Designing a nanobody against FhuC

The target is the iron(3+)-hydroxamate import ATP-binding protein FhuC from Pseudomonadota: MSSDVLRLNNVTLAWGNQTILKEISGGFRRGSFTAIVGPNGAGKSTLIKALAGQLAPKSGEILLAPEFKRNIALLPQQSELDRDFPMTTFDLVSMGVWRHLGPFRSLSSAQRQQIMQALVQVGLVEQAQDLIGSLSGGQLQRALFARLLVRDAQLIILDEPFAAVDEETQEGLIPILQQWHRDGRTLLIVLHDEELVQRIVPETLVIGRGVVAWGPTAETFTTANMRTAQRRCRAIG

The starting nanobody, numbered sequentially along its chain: EVQLVESGGGVVQPGGSLRLSCVASRIDIEDHWMAWYRQTPGNQRDWLATINPGGSTTYADSVKGRFTVSRDNAKNTVYLQMNSLRPEDTALYYCRDLDDYYWGQGTLVTVSS

Here is the predicted structure of the unmutated complex.
């Protein structure tokens, strides 16, 4: 293992017989923070699911560094979340600690303190006993980030985490991403906002049914590369 | 790939019982929150029951006292025991992994006289 958390060797991804992404090769370095960008229909969510282990490649292989097994967290788009069941904010965040239950399979006082500290960090202590269905979109997103803080995963994959929230919530959560990066965690994030990517994400992967460009954001997230990605999505029949 | 596969559905008379199973593959669900949902045509999926890794369960009012969720971690399986079934329980029943957001394919339960 050199420095990669995830390495893709000629990976093709499909849903059934519908090929979505073809022949992806490359790697995500340990400790890197990479934005995945491209036009609608480029395969961003499909790629994210495959990297998280939720979709096996049709061909090729995705290699995960062994120490990251059970050390991946995925935050899907809010549209994929179900808010209807009666779970409190505290319960939602507590899902991040369950992997280390003691013999009685209950939360320890240390774990309860960890959960409350995460709720403090995202500003939701007063909502700890509220049902998640009663939270605003911004509050739900803060709760999901608190769960990620508690889960303490070394590879964190975020699918459009700011699409359903206002700028105030976005700006409040960005420091958490930056701290994770400074702490040496590996981050993959799907974002639409070029200004935000240029401001906070050091590496970019541009996709258009395959890799268009992959590297430092300033050199990679360019108008030319996005035009190439758009042409590939339009030309594929 | 990760799969949740439901089974045990079928046709039953009112007042009858069925036991649904949800077997997970390519993930270990021992440490995951798991849930059962159901869906009638033209409607959203309705939450029915949740079981957390510690064994605590929660139920929708519509099924409380009649349905019981349980788990067998050695078999990587979650169960839904459904008793005193009514015609309105007719639906497609889904298992869900709440930690990783995966759905099963569903198993059909029909309650008719």
């Amino acid at each position: 293992m050199s420095s990669d958390v995830l390495r893709l060797n000629n990976v093709t991804l499909a849903w059934g017989n519908q090929t979505i992404l073809k022949e992806i090769s490359g790697g995500f370095r340990r400790g890197s923070f990479t934005a995945i960008v491209g036009p609608n229909g480029a395969g961003k969510s499909t790629l994210i699911k495959a990297l998280a282990g939720q979709l096996a490649p049709k061909s090729g292989e995705i290699l995960l560094a062994p120490e990251f097994k059970r050390n991946i967290a995925l935050l899907p788009q809010q549209s994929e979340l179900d808010r209807d069941f009666p779970m409190t904010t505290f319960d939602l965040v507590s899902m991040g600690v369950w992997r280390h239950l003691g013999p009685f399979r209950s939360l320890s006082s240390a774990q309860r303190q960890q959960i409350m500290q995460a709720l403090v960090q995202v500003g939701l202590v007063e909502q700890a006993q509220d049902l998640i269905g009663s939270l605003s979109g911004g509050q739900l997103q803060r709760a999901l980030f608190a769960r990620l803080l508690v889960r303490d995963a070394q590879l964190i994959i975020l699918d459009e985490p700011f699409a359903a929230v206002d700028e105030e919530t976005q700006e409040g959560l960005i420091p958490i991403l930056q701290q994770w990066h400074r702490d040496g965690r590996t981050l993959l994030i799907v974002l639409h906002d070029e200004e935000l990517v240029q401001r906070i994400v050091p590496e970019t992967l541009v996709i258009g049914r395959g890799v268009v460009a992959w590297g430092p954001t300033a050199e990679t997230f360019t108008t030319a590369n996005m035009r190439t990605a758009q042409r590939r999505c339009r030309a594929i029949g | 790939e990760v799969q949740l596969v439901e089974s045990g559905g079928g046709v039953v008379q009112p007042g009858g019982s069925l036991r649904l199973s949800c077997v997970a593959s390519r993930i270990d669900i021992e440490d995951h929150w798991m849930a059962w949902y159901r869906q009638t045509p033209g409607n959203q999926r309705d939450w029915l029951a949740t079981i957390n890794p510690g064994g605590s369960t929660t139920y929708a009012d519509s099924v409380k006292g009649r349905f019981t969720v349980s788990r067998d971690n050695a078999k990587n399986t979650v169960y839904l025991q459904m008793n005193s079934l009514r015609p309105e329980d007719t639906a497609l029943y889904y298992c869900r992994d709440l930690d990783d957001y995966y759905w099963g394919q569903g198993t059909l339960v029909t309650v008719s006289s």

All structures and binding effects here are model predictions, not experimental findings.

1. What would you expect E30D+W33P to do to binding? Prediction: weaken it greatly. In the starting CDR1, E30 forms a salt bridge with target R105, and W33 lies against target M87, D91, M95 and W98. The mutant cannot be placed reliably, perhaps because proline removes a broad ring and constrains the backbone.

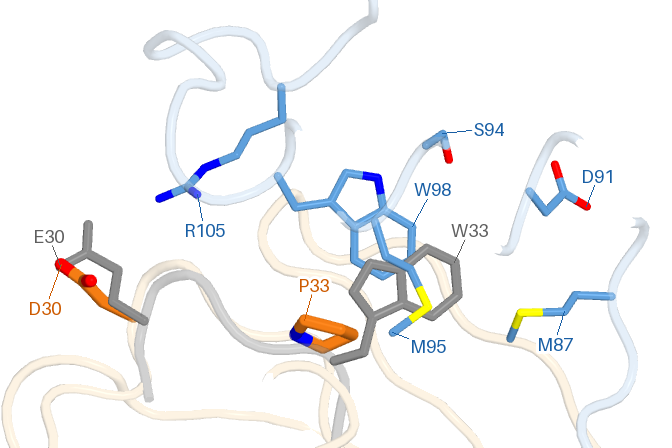
E30D+W33P near target M87, M95, W98 and R105, with old side chains gray, new ones orange and target residues blue. These views use one predicted model apiece and draw its polar contacts as dashes; the text counts only contacts that most of the models share.

2. Can R96Y+D99W+Y101F out-bind the starting design? Prediction: yes, by far, and all three CDR3 mutations carry forward. Y96 keeps a hydrogen bond to the target's E80 backbone and adds one to its D82 backbone. Where D99 only grazed the target, W99 rests on M95, G96, R147 and R151. F101 trades a hydrogen bond with target R147 for wider packing, including target L144. Aromatic rings plausibly suit these nonpolar surfaces, but the binder also shifts, so credit is hard to assign.

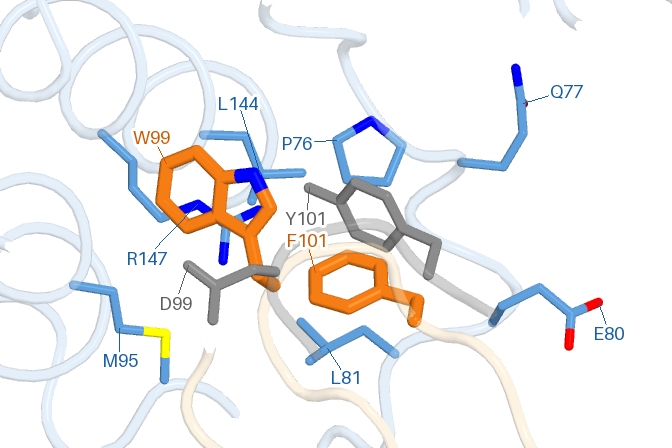
D99W and Y101F among target P76, L81, M95, L144 and R147.

3. Is E30D+D100N better, worse or the same as the best design so far? Prediction: about the same, so it is set aside. CDR1 position 30 keeps its salt bridge, now with target R70, and CDR3 position 100 still only brushes target Q54 and P76. These conservative swaps change little locally.

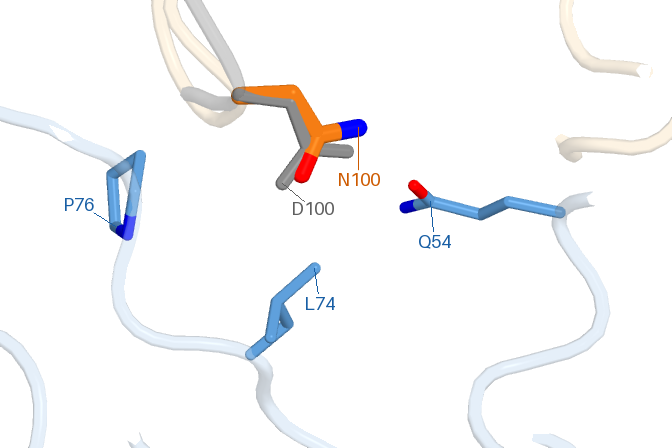
D100N beside target Q54, L74 and P76.

4. How would you classify G54W+Y102T for affinity: enhancing, neutral or detrimental? Prediction: roughly neutral, and it is not kept. In CDR2, G54 scarcely reached the target, whereas W54 meets its V97, L101, G102 and R105. In CDR3, T102 gives up the tyrosine's hydrogen bonds to target K49 and Q54. Gain and loss may cancel.

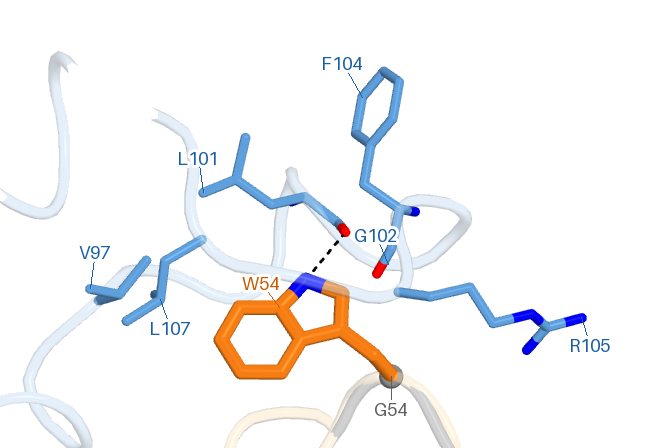
G54W beside target V97, L101, G102 and R105.

5. What does Y96R+W99N do to affinity? Prediction: lowers it. R96 replaces the tyrosine's hydrogen bonds with a salt bridge to target D82. N99 retains target M95 and its own backbone hydrogen bond to target R147, but loses the packing against G96, R147 and R151. The new charge pair apparently cannot make up for the missing rings.

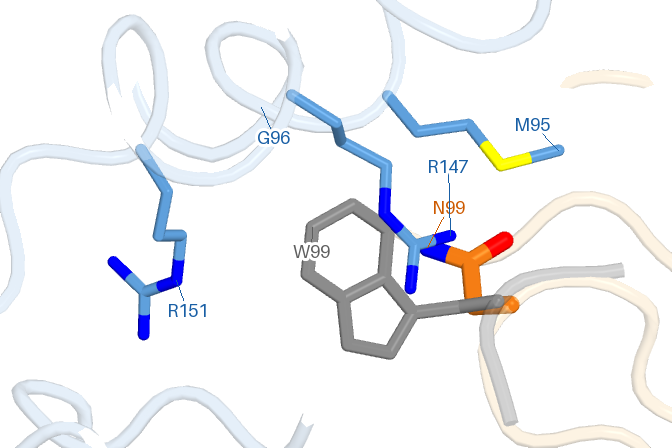
W99N with target M95, G96, R147 and R151.

6. What would you expect from L98R+D100N? Prediction: much weaker binding, with no dependable placement on the target. L98 in CDR3 sat against target F85 and M95. Since D100N was tolerated in mutant 3, the likelier problem is a positive charge in this greasy patch near target R147.

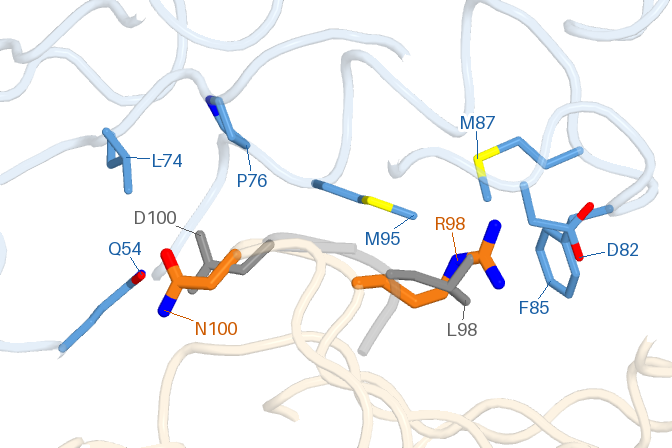
L98R+D100N with target Q54, P76, F85 and M95.

7. Can D31F+W33I+L98Y out-bind the best design so far? Prediction: no, it falls far short, and its position is uncertain. F31 cannot preserve CDR1's salt bridge from D31 to target R70, while the other mutations reshape side chains touching target M95. Any of these could contribute.

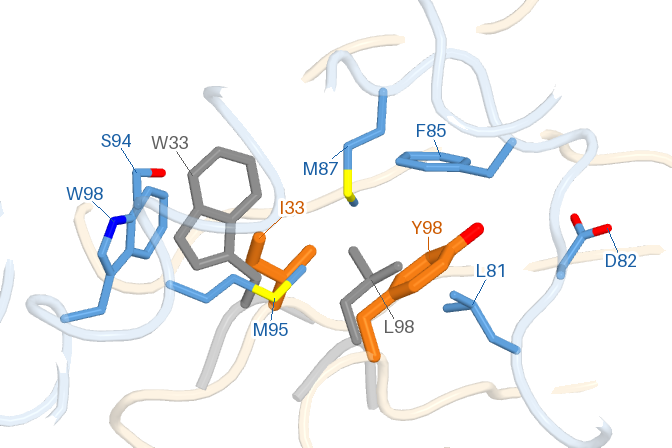
W33I and L98Y near target F85, M87, M95 and W98.

8. Is G54I+L98V better, worse or the same for binding? Prediction: worse. I54 gains contact with target L101 and R105. The shorter V98 still reaches target F85 and M95 but loses its backbone hydrogen bond to target R147, from which binder F101 also withdraws. A looser CDR3 may outweigh the CDR2 gain.

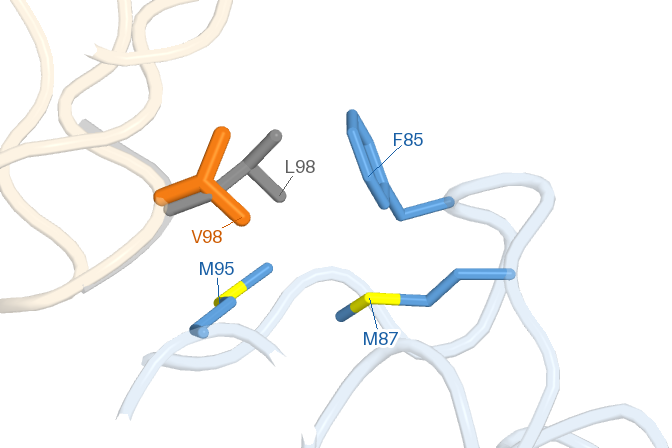
L98V against target F85, M87 and M95.

9. Is W33L+L98W enhancing, neutral or detrimental for affinity? Prediction: enhancing, and both mutations carry forward. Binder W98 keeps the leucine's contacts and extends to target L81, D82, M87 and I132. L33 retains target M95 and adds the target's own W98. The large ring seems to fill a hydrophobic pocket, with the smaller residue at 33 possibly making room.

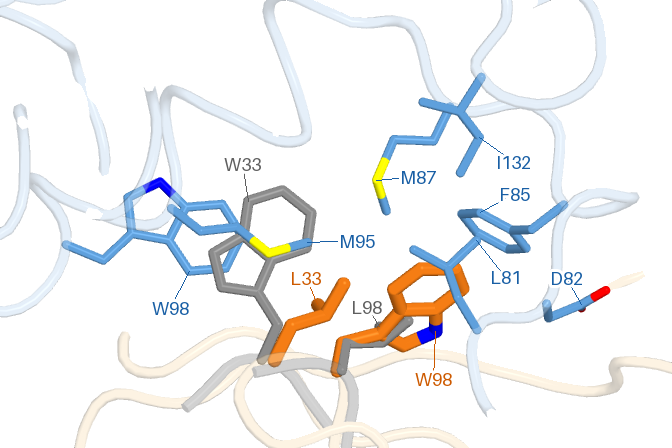
W33L+L98W among target L81, F85, M87, M95, W98 and I132.

10. What does I27V+E30Q+Y96T do to affinity? Prediction: lowers it sharply, leaving no credible bound arrangement. The mutations shorten CDR1's I27, which touched target Q54, neutralize E30, which paired with target R70, and remove the tyrosine that reached the target's E80 backbone. Their effects cannot be separated.

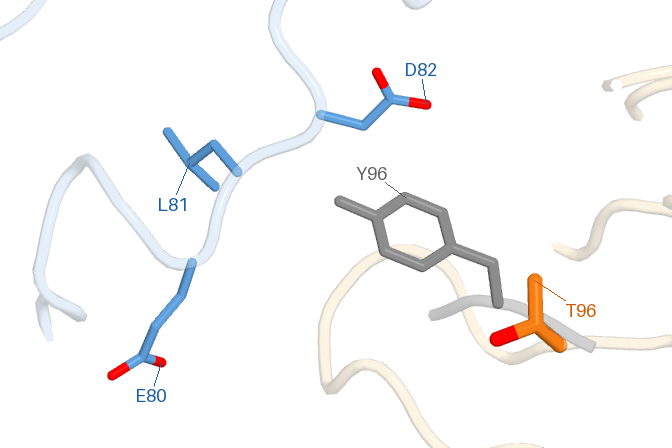
Y96T near target E80, L81 and D82.

11. What would you expect G54A+D100N to do to binding? Prediction: strengthen it, and both mutations are kept. A54 touches target R105, where glycine had no steady contact, while N100 remains at the fringe of target Q54 and P76. Binder E1 gains a backbone hydrogen bond with target Q54. These small changes do not clearly explain the improvement.

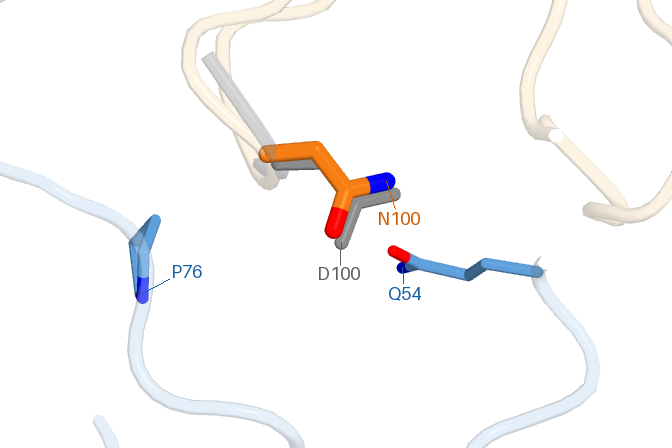
D100N next to target Q54 and P76.

12. Can P53Q+W98L out-bind the best design so far? Prediction: no, it falls short. Q53 in CDR2 contacts target W98, as proline did. Binder L98 holds target F85 and R147 but loses L81, D82, M87, M95 and I132, and binder E1 and V2 lose their hydrogen bonds to target Q54. An underfilled pocket is a plausible cause.

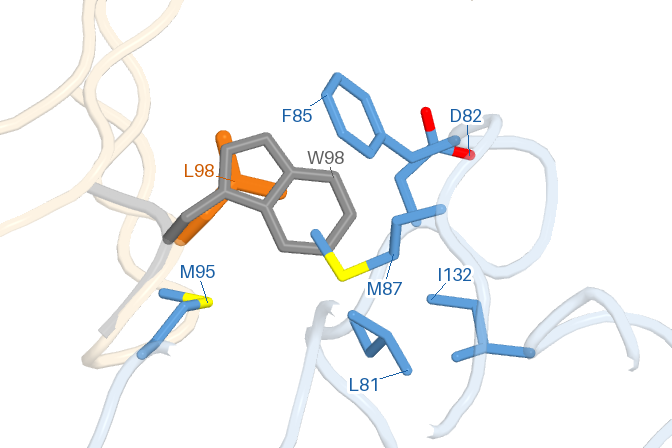
W98L with target L81, D82, F85, M87, M95 and I132.

13. Is I27Q+L33T+Y96S better, worse or the same for binding? Prediction: far worse, with no trustworthy placement. I27 only skimmed target Q54, but L33 covered target M95 and W98, and Y96 bonded to the target's E80 backbone. Small polar replacements may be unable to reach these partners.

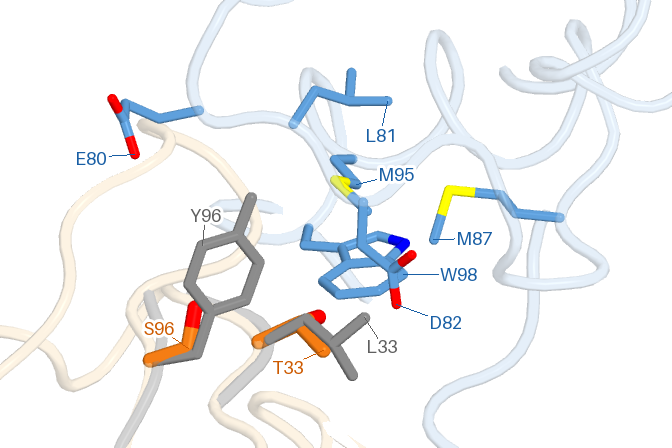
L33T and Y96S, overlaid on the earlier design's pose, near target E80, D82, M95 and W98.

14. How would you classify the effect of A54D+W99E on affinity? Prediction: detrimental. D54 makes only faint contact with target R105, despite their opposite charges. E99 forms a salt bridge with target R151 but abandons the tryptophan's packing on target M95, G96 and R147. As in mutant 5, a charge pair seems a poor exchange for an aromatic surface.

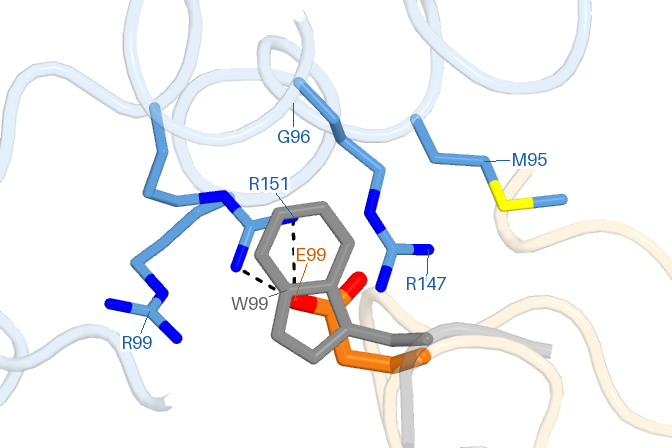
W99E beside target M95, G96, R147 and R151.

The best design overall is mutant 11, carrying W33L+G54A+R96Y+L98W+D99W+D100N+Y101F and predicted to bind far better than the start: EVQLVESGGGVVQPGGSLRLSCVASRIDIEDHLMAWYRQTPGNQRDWLATINPAGSTTYADSVKGRFTVSRDNAKNTVYLQMNSLRPEDTALYYCYDWWNFYWGQGTLVTVSS

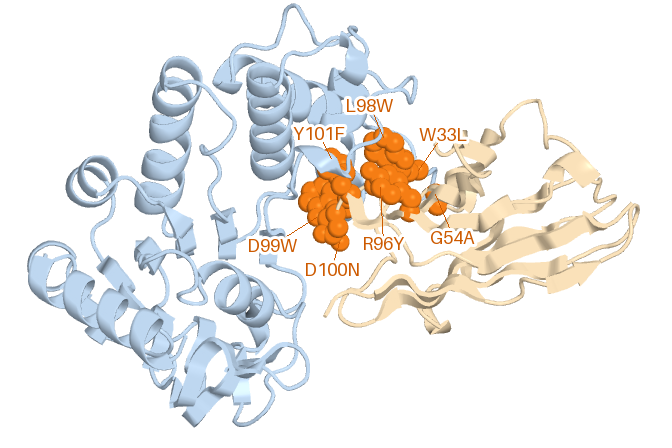
The final complex, with the target pale blue, the binder pale orange and side chains that differ from the start as orange spheres.

For this target, the predictions favor an aromatic CDR3. Binder W98 fills the pocket around target F85, M87, M95 and I132, W99 lies against target G96, R147 and R151, F101 covers target P76, L81 and L144, and Y96 hydrogen-bonds to the target's E80 backbone. In support, the models favor a hydrophobic leucine at binder position 33 and retain acidic D28, E30 and D31 facing target R70, R99 and R151. Alanine at 54 and asparagine at 100 help as a pair. Although every mutant combines changes, the predictions argue against shrinking the aromatic residues at 96, 98 and 99, replacing them with charges, or putting proline or threonine at 33.